The target was a MoaD/ThiS family protein from Kocuria.

Target sequence: MTVHYFAAAKAARGVETEELDISDLGNGSPTTLADVLAHLGSAHTEGRASGKTLTEVFARCTFLVDGTSSRREDAVPSTGRLDIMPPFAGG

Starting binder sequence: PNFANASDAEVREISRRYGFPPNMRGFFIYLERRLGVTPEDMLAGRVPDREAILRAYNEYAELQ

Predicted structure:
């Protein structure tokens, strides 16, 4: 799947996009959004431009899987697109 | 009506429908200026494609 980082998520991760192989993250069950976010947060703990970890940024984001708002318990496709959408301080 | 005068409830509902965090009024005002979409248009689904909206989101993020 292709991960797109926006705004504060891009700053925390240091890239705008990345390809992610999610086939093993579900441990035999369908991979969920929670599995993906836990993996990304554990794999990228440094490079914090604003002083926030990627995991800390995720706490305030919404997430689009193939353009549809998704909850952490929802399954995600291996070939889909994930958009990570932080809020803005002034809106 | 425009986004500057839309109720907080409308702004939150539009954020929910399009997968944005709450309190995105500032971005929606920008989006209206750049693309001409109104609160009524967004509630009705009369919007440009997703990539145009995400491009505006990126532009707005750089202005902040």
């Amino acid at each position: 799947m292709t991960v797109h980082y926006f705004a504060a998520a891009k700053a925390a991760r240091g890239v705008e996009t990345e390809e992610l192989d999610i086939s093993d993250l579900g441990n035999g069950s369908p991979t969920t959004l929670a599995d993906v976010l836990a993996h990304l947060g554990s794999a990228h703990t440094e490079g914090r431009a604003s002083g926030k970890t990627l995991t800390e940024v995720f706490a305030r984001c919404t997430f689009l899987v193939d353009g549809t708002s998704s909850r952490r318990e929802d399954a995600v496709p291996s070939t889909g697109r994930l958009d990570i959408m932080p809020p803005f301080a002034g809106g | 009506p425009n986004f500057a005068n839309a109720s907080d409830a409308e702004v939150r509902e539009i954020s929910r429908r399009y997968g944005f965090p709450p309190n995105m009024r500032g971005f929606f005002i920008y989006l209206e200026r750049r693309l001409g979409v109104t609160p009524e248009d967004m509630l009705a689904g009369r919007v440009p494609d997703r990539e145009a909206i995400l491009r505006a989101y990126n532009e707005y993020a750089e202005l902040q």

All structures and effects described here were computed, by predicting each complex and assessing its interface, and none was measured.

## Candidate 1: p.Tyr57Phe

The binder substitution p.Tyr57Phe was predicted to be harmful. In the starting design, which served as the parent sequence, Tyr57 on helix 4 lay against target Phe6, Met85 and Phe88 and hydrogen-bonded to the backbone of target Pro86. With Phe57, the binder could not be placed confidently. Phenylalanine keeps the ring but lacks the hydroxyl, which suggested that the hydrogen bond helped hold the ring in this hydrophobic patch.

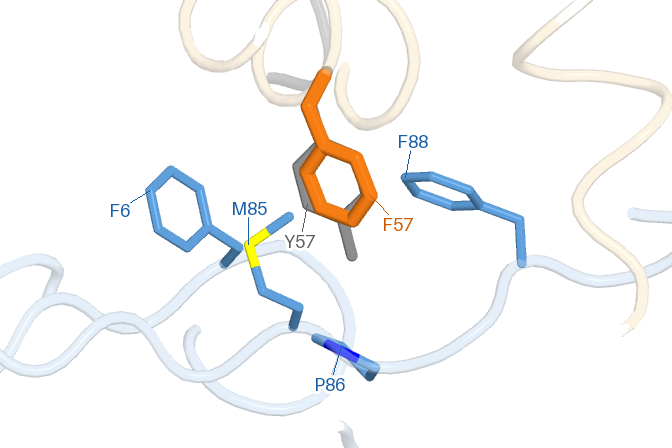
Close-up of p.Tyr57Phe, with the old side chain in gray, the new one in orange, and target Phe6, Met85, Pro86 and Phe88 in blue. Only one of the repeated predictions is pictured each time, with dashes for its possible hydrogen bonds; the text counts only contacts that most of the models share.

## Candidate 2: p.Leu54Tyr

One turn earlier on helix 4, p.Leu54Tyr came out as harmful in the prediction. Binder Leu54 had rested on target Phe6 and Met85, whereas the tyrosine variant had no reliable binding geometry. A larger, more rigid ring with a polar tip may have fitted poorly into a space that suited leucine.

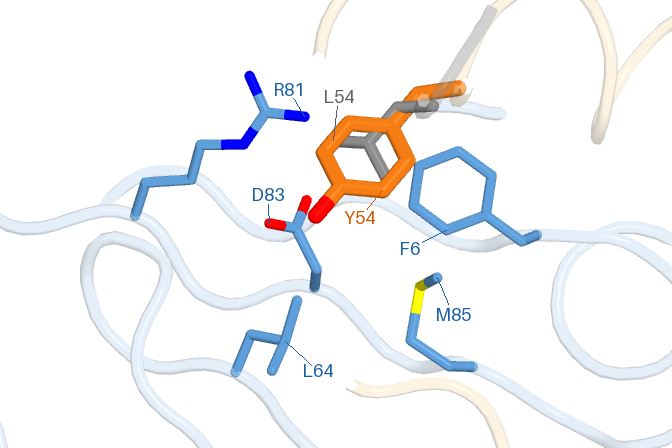
The p.Leu54Tyr substitution beside target Phe6, Leu64, Arg81, Asp83 and Met85.

## Candidate 3: p.Tyr18Gly

The helix 1 substitution p.Tyr18Gly was predicted to be very harmful. Binder Tyr18 had only grazed target Leu64, yet its replacement left the whole docking arrangement uncertain. So light a contact did not explain the result. Glycine removes the side chain and makes helices less stable, so the damage may have been to the binder's own fold.

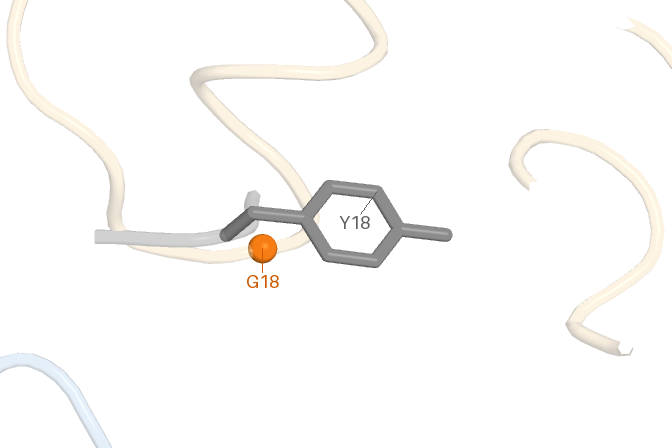
The p.Tyr18Gly site, with no target residue close enough to be drawn.

## Candidate 4: p.Ala61Gly

In helix 4, p.Ala61Gly was predicted to be harmless, leaving the design about level with the parent sequence. Binder Ala61 had sat against target Ala7 and Phe88, which Gly61 only brushed. Meanwhile, binder Asn58 gained hydrogen bonds to target Lys10 and Glu16, perhaps offsetting the missing methyl group. The substitution was not adopted from this candidate.

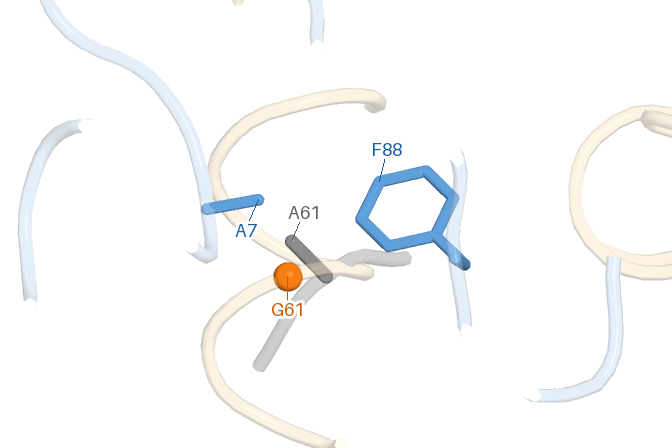
View of p.Ala61Gly with target Ala7 and Phe88.

## Candidate 5: p.Pro21Thr

A strongly harmful effect was predicted for p.Pro21Thr. From a binder loop, Pro21 had nestled among target Thr62, Met85, Pro86 and Pro87, and the threonine variant gave no trustworthy complex. Proline offers a compact nonpolar ring and also restrains the backbone. A polar, branched threonine probably served neither purpose well.

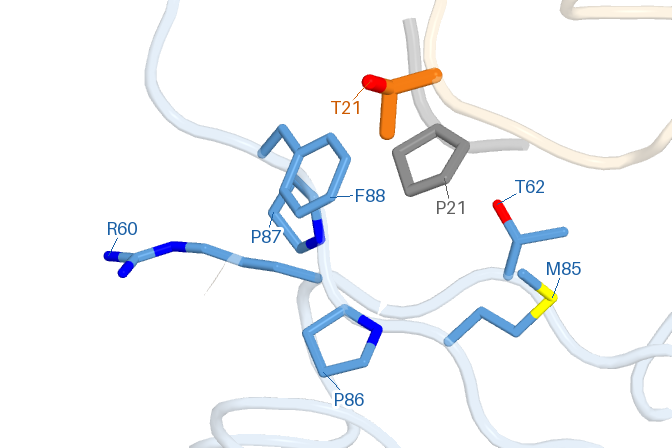
The p.Pro21Thr substitution among target Arg60, Thr62, Met85, Pro86, Pro87 and Phe88.

## Candidate 6: p.Glu51Asp and p.Ala61Glu

Together, the helix 4 substitutions p.Glu51Asp and p.Ala61Glu were predicted to be very harmful. Binder Glu51 had formed a salt bridge with target Arg81, and binder Ala61 had touched target Ala7 and Phe88. The variant's position on the target was uncertain. The shorter aspartate might have fallen short of its partner, or the new glutamate might have pressed a charge against a nonpolar surface, but the effects could not be separated.

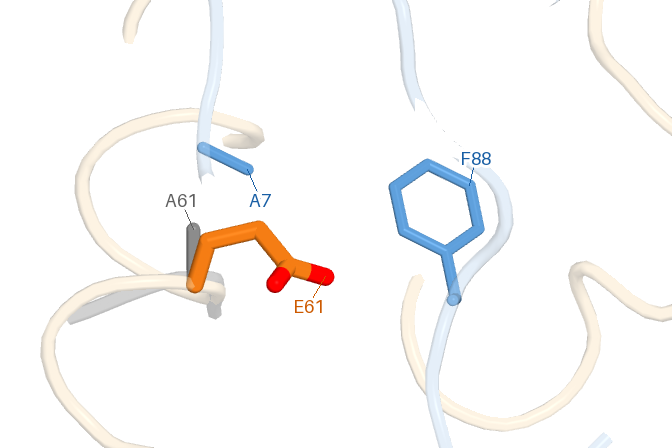
Close-up of p.Ala61Glu with target Ala7 and Phe88.

## Candidate 7: p.Arg50Glu

Reversing a charge on helix 4 with p.Arg50Glu was predicted to be severely harmful. Binder Arg50 had made only glancing contact with target Leu64 and Gly67, and no dependable pose emerged with glutamate. The old contacts explained little, although repulsion from nearby target Asp66 and Asp83 was one possibility.

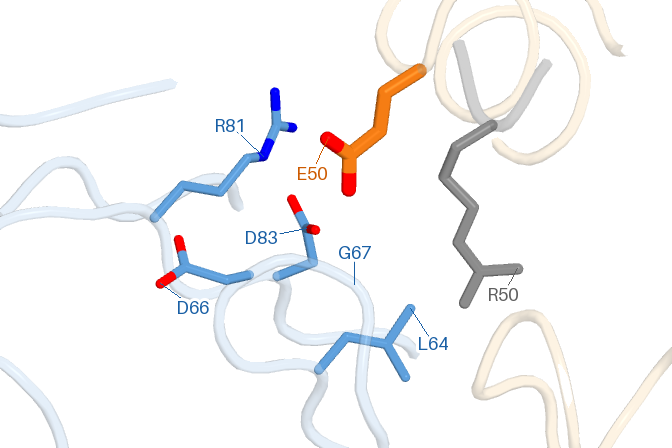
The p.Arg50Glu site with target Leu64, Asp66, Gly67, Arg81 and Asp83.

## Candidate 8: p.Asn23Thr and p.Arg50Phe

The combination of p.Asn23Thr and p.Arg50Phe was computed to be very harmful. Binder Asn23, in a loop, had skimmed target Gly91, just as binder Arg50 had skimmed target Leu64 and Gly67. The variant could not be docked with confidence. These faint contacts did not account for the loss, and neither substitution could be blamed individually.

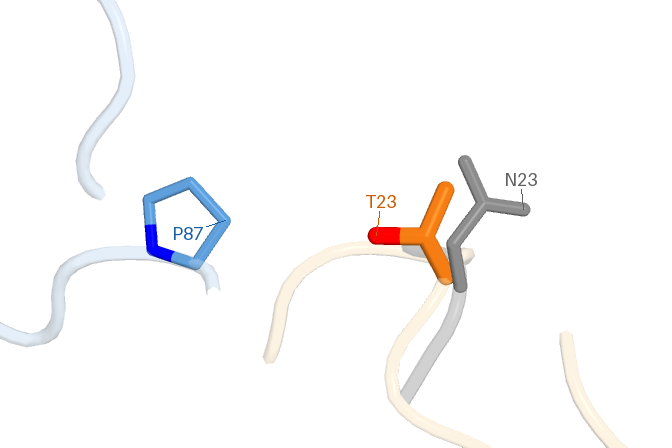
View of p.Asn23Thr near target Pro87, with the variant laid onto the earlier design's pose.

## Candidate 9: p.Met24Ala

Shortening a loop side chain with p.Met24Ala was predicted to be harmful. Binder Met24 had leaned on target Phe88, and with alanine the binding mode became unclear. Methionine is long and flexible enough to settle against an aromatic ring, and a lone methyl group probably lacked the reach.

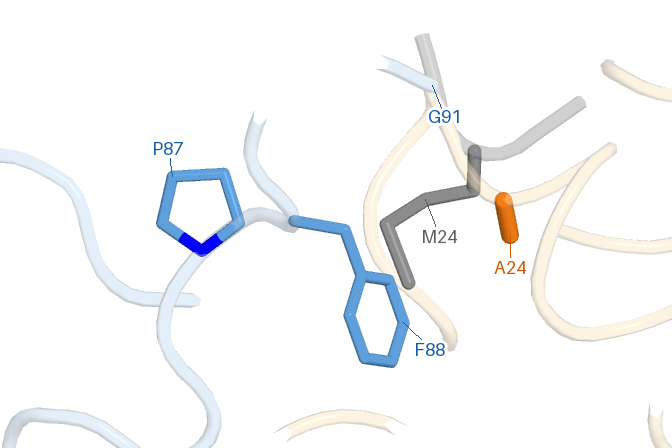
The p.Met24Ala substitution beside target Pro87, Phe88 and Gly91.

## Candidate 10: p.Phe27Tyr

On helix 2, p.Phe27Tyr had a harmful predicted effect. The backbone of binder Phe27 had hydrogen-bonded to that of target Gly91. Tyr27 instead lay against target Phe88, and binder Gly26 also lost its backbone bond to target Gly91. Binder Asn58 gained a hydrogen bond to the backbone of target Ala7, but the new contacts apparently did not make up for releasing the target's C-terminal residue.

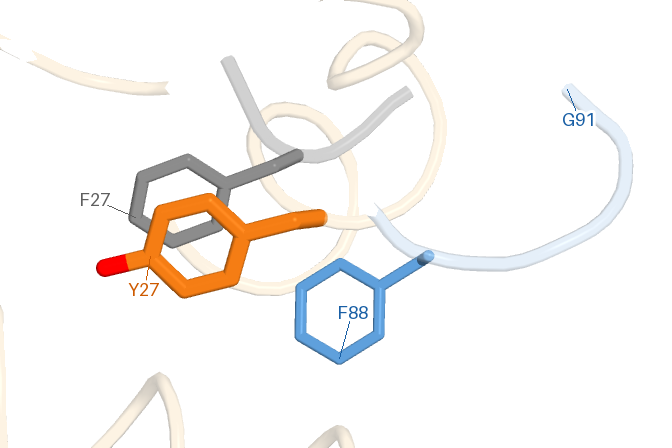
Close-up of p.Phe27Tyr with target Phe88 and Gly91.

## Candidate 11: p.Pro21Ala

The loop substitution p.Pro21Ala was predicted to be harmful. Binder Ala21 still touched target Pro87 but gave up the proline's contacts with target Thr62, Met85 and Pro86. The salt bridge between binder Glu62 and target Lys10 also disappeared. Alanine cost less than threonine had, but both results suggested that this surface favored proline's shape and rigidity.

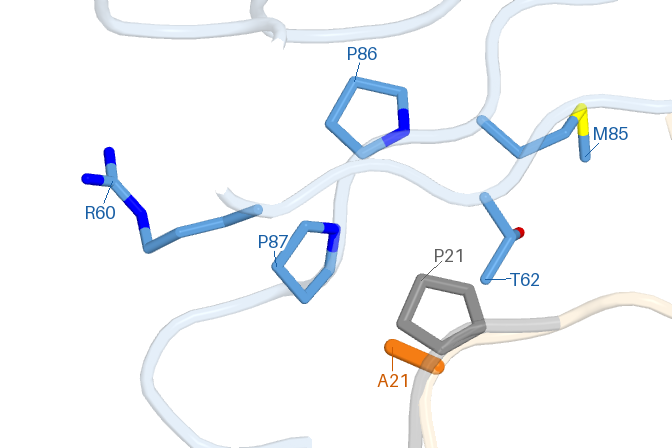
The p.Pro21Ala site with target Arg60, Thr62, Met85, Pro86 and Pro87.

## Candidate 12: p.Tyr18Phe

Removing a hydroxyl from helix 1 with p.Tyr18Phe was predicted to be harmful. Binder Tyr18 had scarcely reached target Leu64, so its contacts did not explain why the variant lacked a reliable pose. Since glycine had fared worse still, both ring and hydroxyl may have helped support the binder's structure.

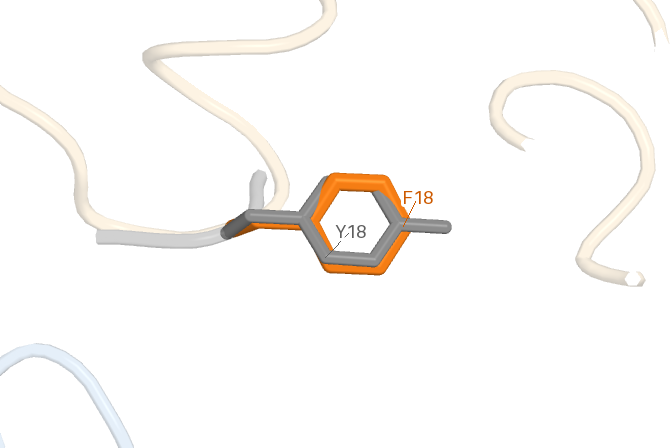
View of p.Tyr18Phe, with no target residue near enough to appear.

## Candidate 13: p.Gly26Arg and p.Tyr57Asp

Pairing p.Gly26Arg in helix 2 with p.Tyr57Asp in helix 4 was predicted to be very harmful. Binder Gly26 had shared a backbone hydrogen bond with target Gly91, while binder Tyr57 had covered target Phe6, Met85 and Phe88 and bonded to the target's Pro86 backbone. No convincing complex remained. Aspartate seemed a poor match for that hydrophobic patch, though the bulky arginine could also have contributed.

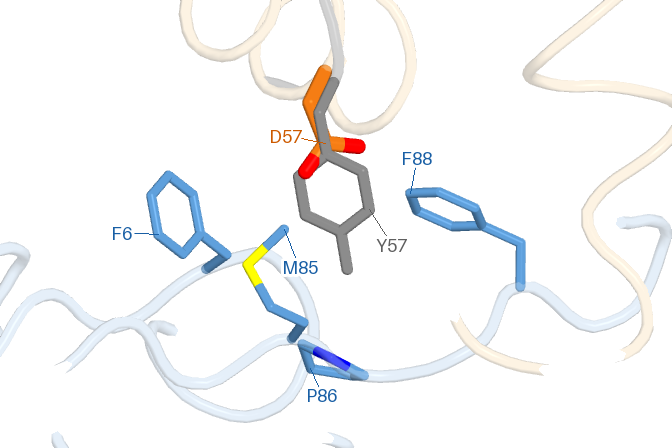
The p.Tyr57Asp substitution with target Phe6, Met85, Pro86 and Phe88, with the variant laid onto the earlier design's pose.

## Candidate 14: p.Phe27Leu

On helix 2, p.Phe27Leu was predicted to be helpful, and this candidate became the parent sequence. Binder Leu27 kept the backbone hydrogen bond that phenylalanine had made to target Gly91, and binder Met24 now also lay against that glycine. Unlike the bulkier tyrosine, leucine may have given the target's tail room to settle against the binder.

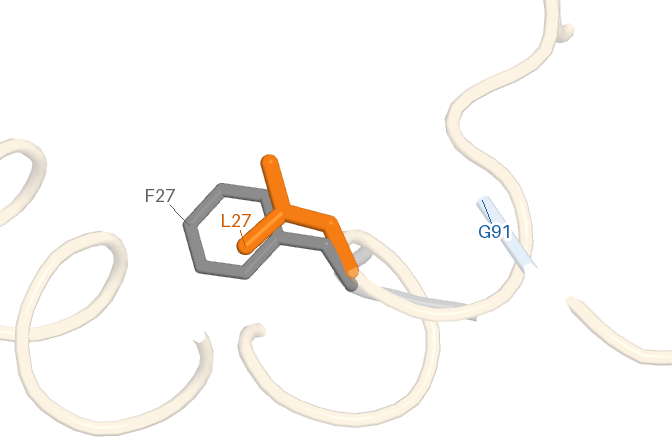
Close-up of p.Phe27Leu with target Gly91.

## Candidate 15: p.Met24Gln and p.Ala61Gly

Added to the Leu27 parent sequence, p.Met24Gln and p.Ala61Gly were together predicted to be helpful, and both were carried forward. Binder Met24 had contacted target Pro87, Phe88 and Gly91. Gln24 stayed against the proline and glycine but exchanged packing on target Phe88 for a hydrogen bond to its backbone. Binder Gly61 lost alanine's contact with target Ala7 and only grazed target Phe88.

Elsewhere, binder Leu27 came to rest on target Phe88, binder Asn58 hydrogen-bonded to target Lys10, and binder Tyr60 bonded to the backbone of target Gly91. Glutamine has roughly methionine's reach, with an amide suited to exposed backbone, so it was a plausible source of the gain. However, it was never tried alone, and p.Ala61Gly had been neutral only in a different parent sequence, so the credit belonged to the pair.

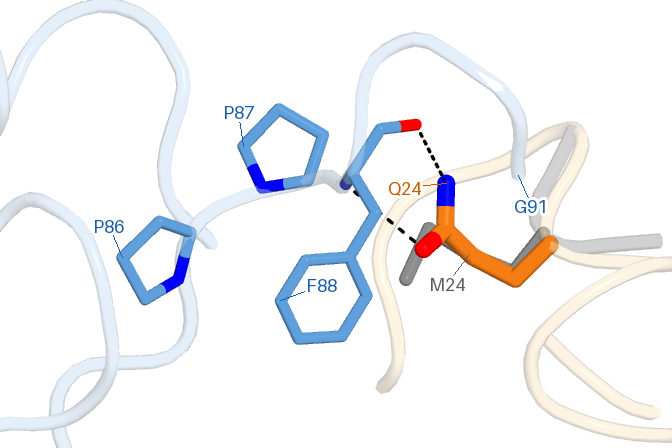
The p.Met24Gln substitution beside target Pro86, Pro87, Phe88 and Gly91.

## Candidate 16: p.Gln24Arg

At the same loop position, p.Gln24Arg was predicted to be strongly harmful. Binder Gln24 had fitted against target Pro87 and Gly91 while bonding to the target's Phe88 backbone, and arginine left the binder without a credible placement. Although arginine also donates hydrogen bonds, its extra length and charge probably did not suit this spot.

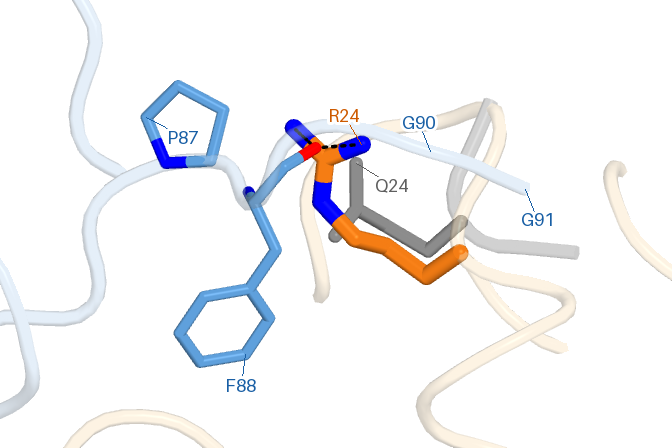
View of p.Gln24Arg with target Pro87, Phe88, Gly90 and Gly91.

## Candidate 17: p.Leu54Phe

The predicted effect of p.Leu54Phe on helix 4 was very harmful. In this parent sequence, binder Leu54 rested on target Met85. Phe54 reached target Phe6, Leu64, Arg81 and Asp83 as well, while binder Asn58 lost its hydrogen bond to target Lys10. Wider contact thus did not mean a better design. As with tyrosine, the ring may have crowded the interface, here placing nonpolar bulk beside charged target residues.

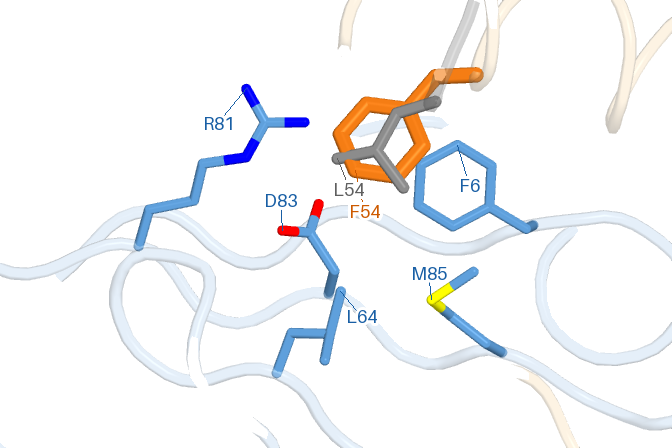
The p.Leu54Phe site with target Phe6, Leu64, Arg81, Asp83 and Met85.

## Candidate 18: p.Arg50Gln

Removing a charge from helix 4 with p.Arg50Gln was predicted to be helpful, and the substitution was kept. In this parent sequence, binder Arg50 hydrogen-bonded to the backbone of target Gly67. Gln50 preserved that bond and also sat closely against the glycine. A positive charge therefore seemed unnecessary, and a neutral amide may have fitted this target loop without the repulsion suspected for glutamate.

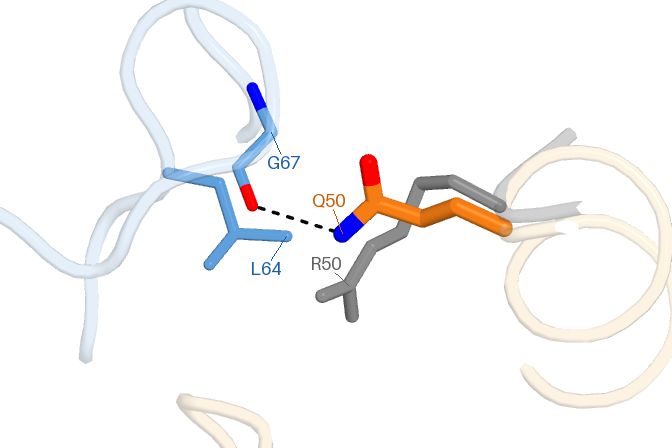
Close-up of p.Arg50Gln with target Leu64 and Gly67.

## What the predictions favored

Candidate 18 was the best design overall, carrying p.Met24Gln, p.Phe27Leu, p.Arg50Gln and p.Ala61Gly. It was predicted to be far better than the start, and its interface was modelled with confidence.

Final binder sequence: PNFANASDAEVREISRRYGFPPNQRGLFIYLERRLGVTPEDMLAGRVPDQEAILRAYNEYGELQ

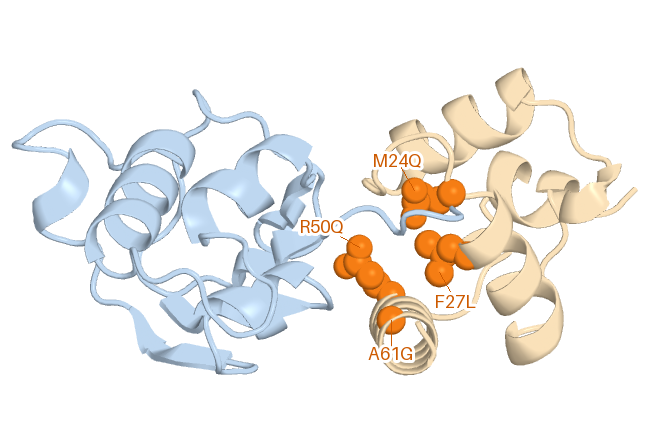
The whole final complex, with the target in pale blue, the binder in pale orange, and the side chains that differ from the start as orange spheres.

The predictions favored a closely fitted hydrophobic center over target Phe6, Met85 and Phe88. On the binder, this meant tyrosine at 57, with its ring on that patch and a hydrogen bond to the target's Pro86 backbone. It also meant a medium-sized aliphatic leucine at 54 and a rigid proline at 21. Binder Phe20, Asn58 and Gln64 added packing.

Around that center, they favored hydrogen bonds to the target's backbone: binder Gln24 to target Phe88, binder Gln50 to target Gly67, and binder Tyr60 and the Leu27 backbone to target Gly91. Long, neutral amides suited binder positions 24 and 50, and leucine did better at 27 than either aromatic residue. The backbone of binder Gly19 bonded to target Thr62, and binder Glu62 formed a salt bridge with target Lys10. Binder position 61 tolerated alanine or glycine.

The predictions argued against giving the binder aromatic rings at 54, glutamate at 50, or alanine or arginine at 24. They also disfavored every tested replacement of binder Pro21, Tyr57 and Tyr18, even though Tyr18 hardly touched the target.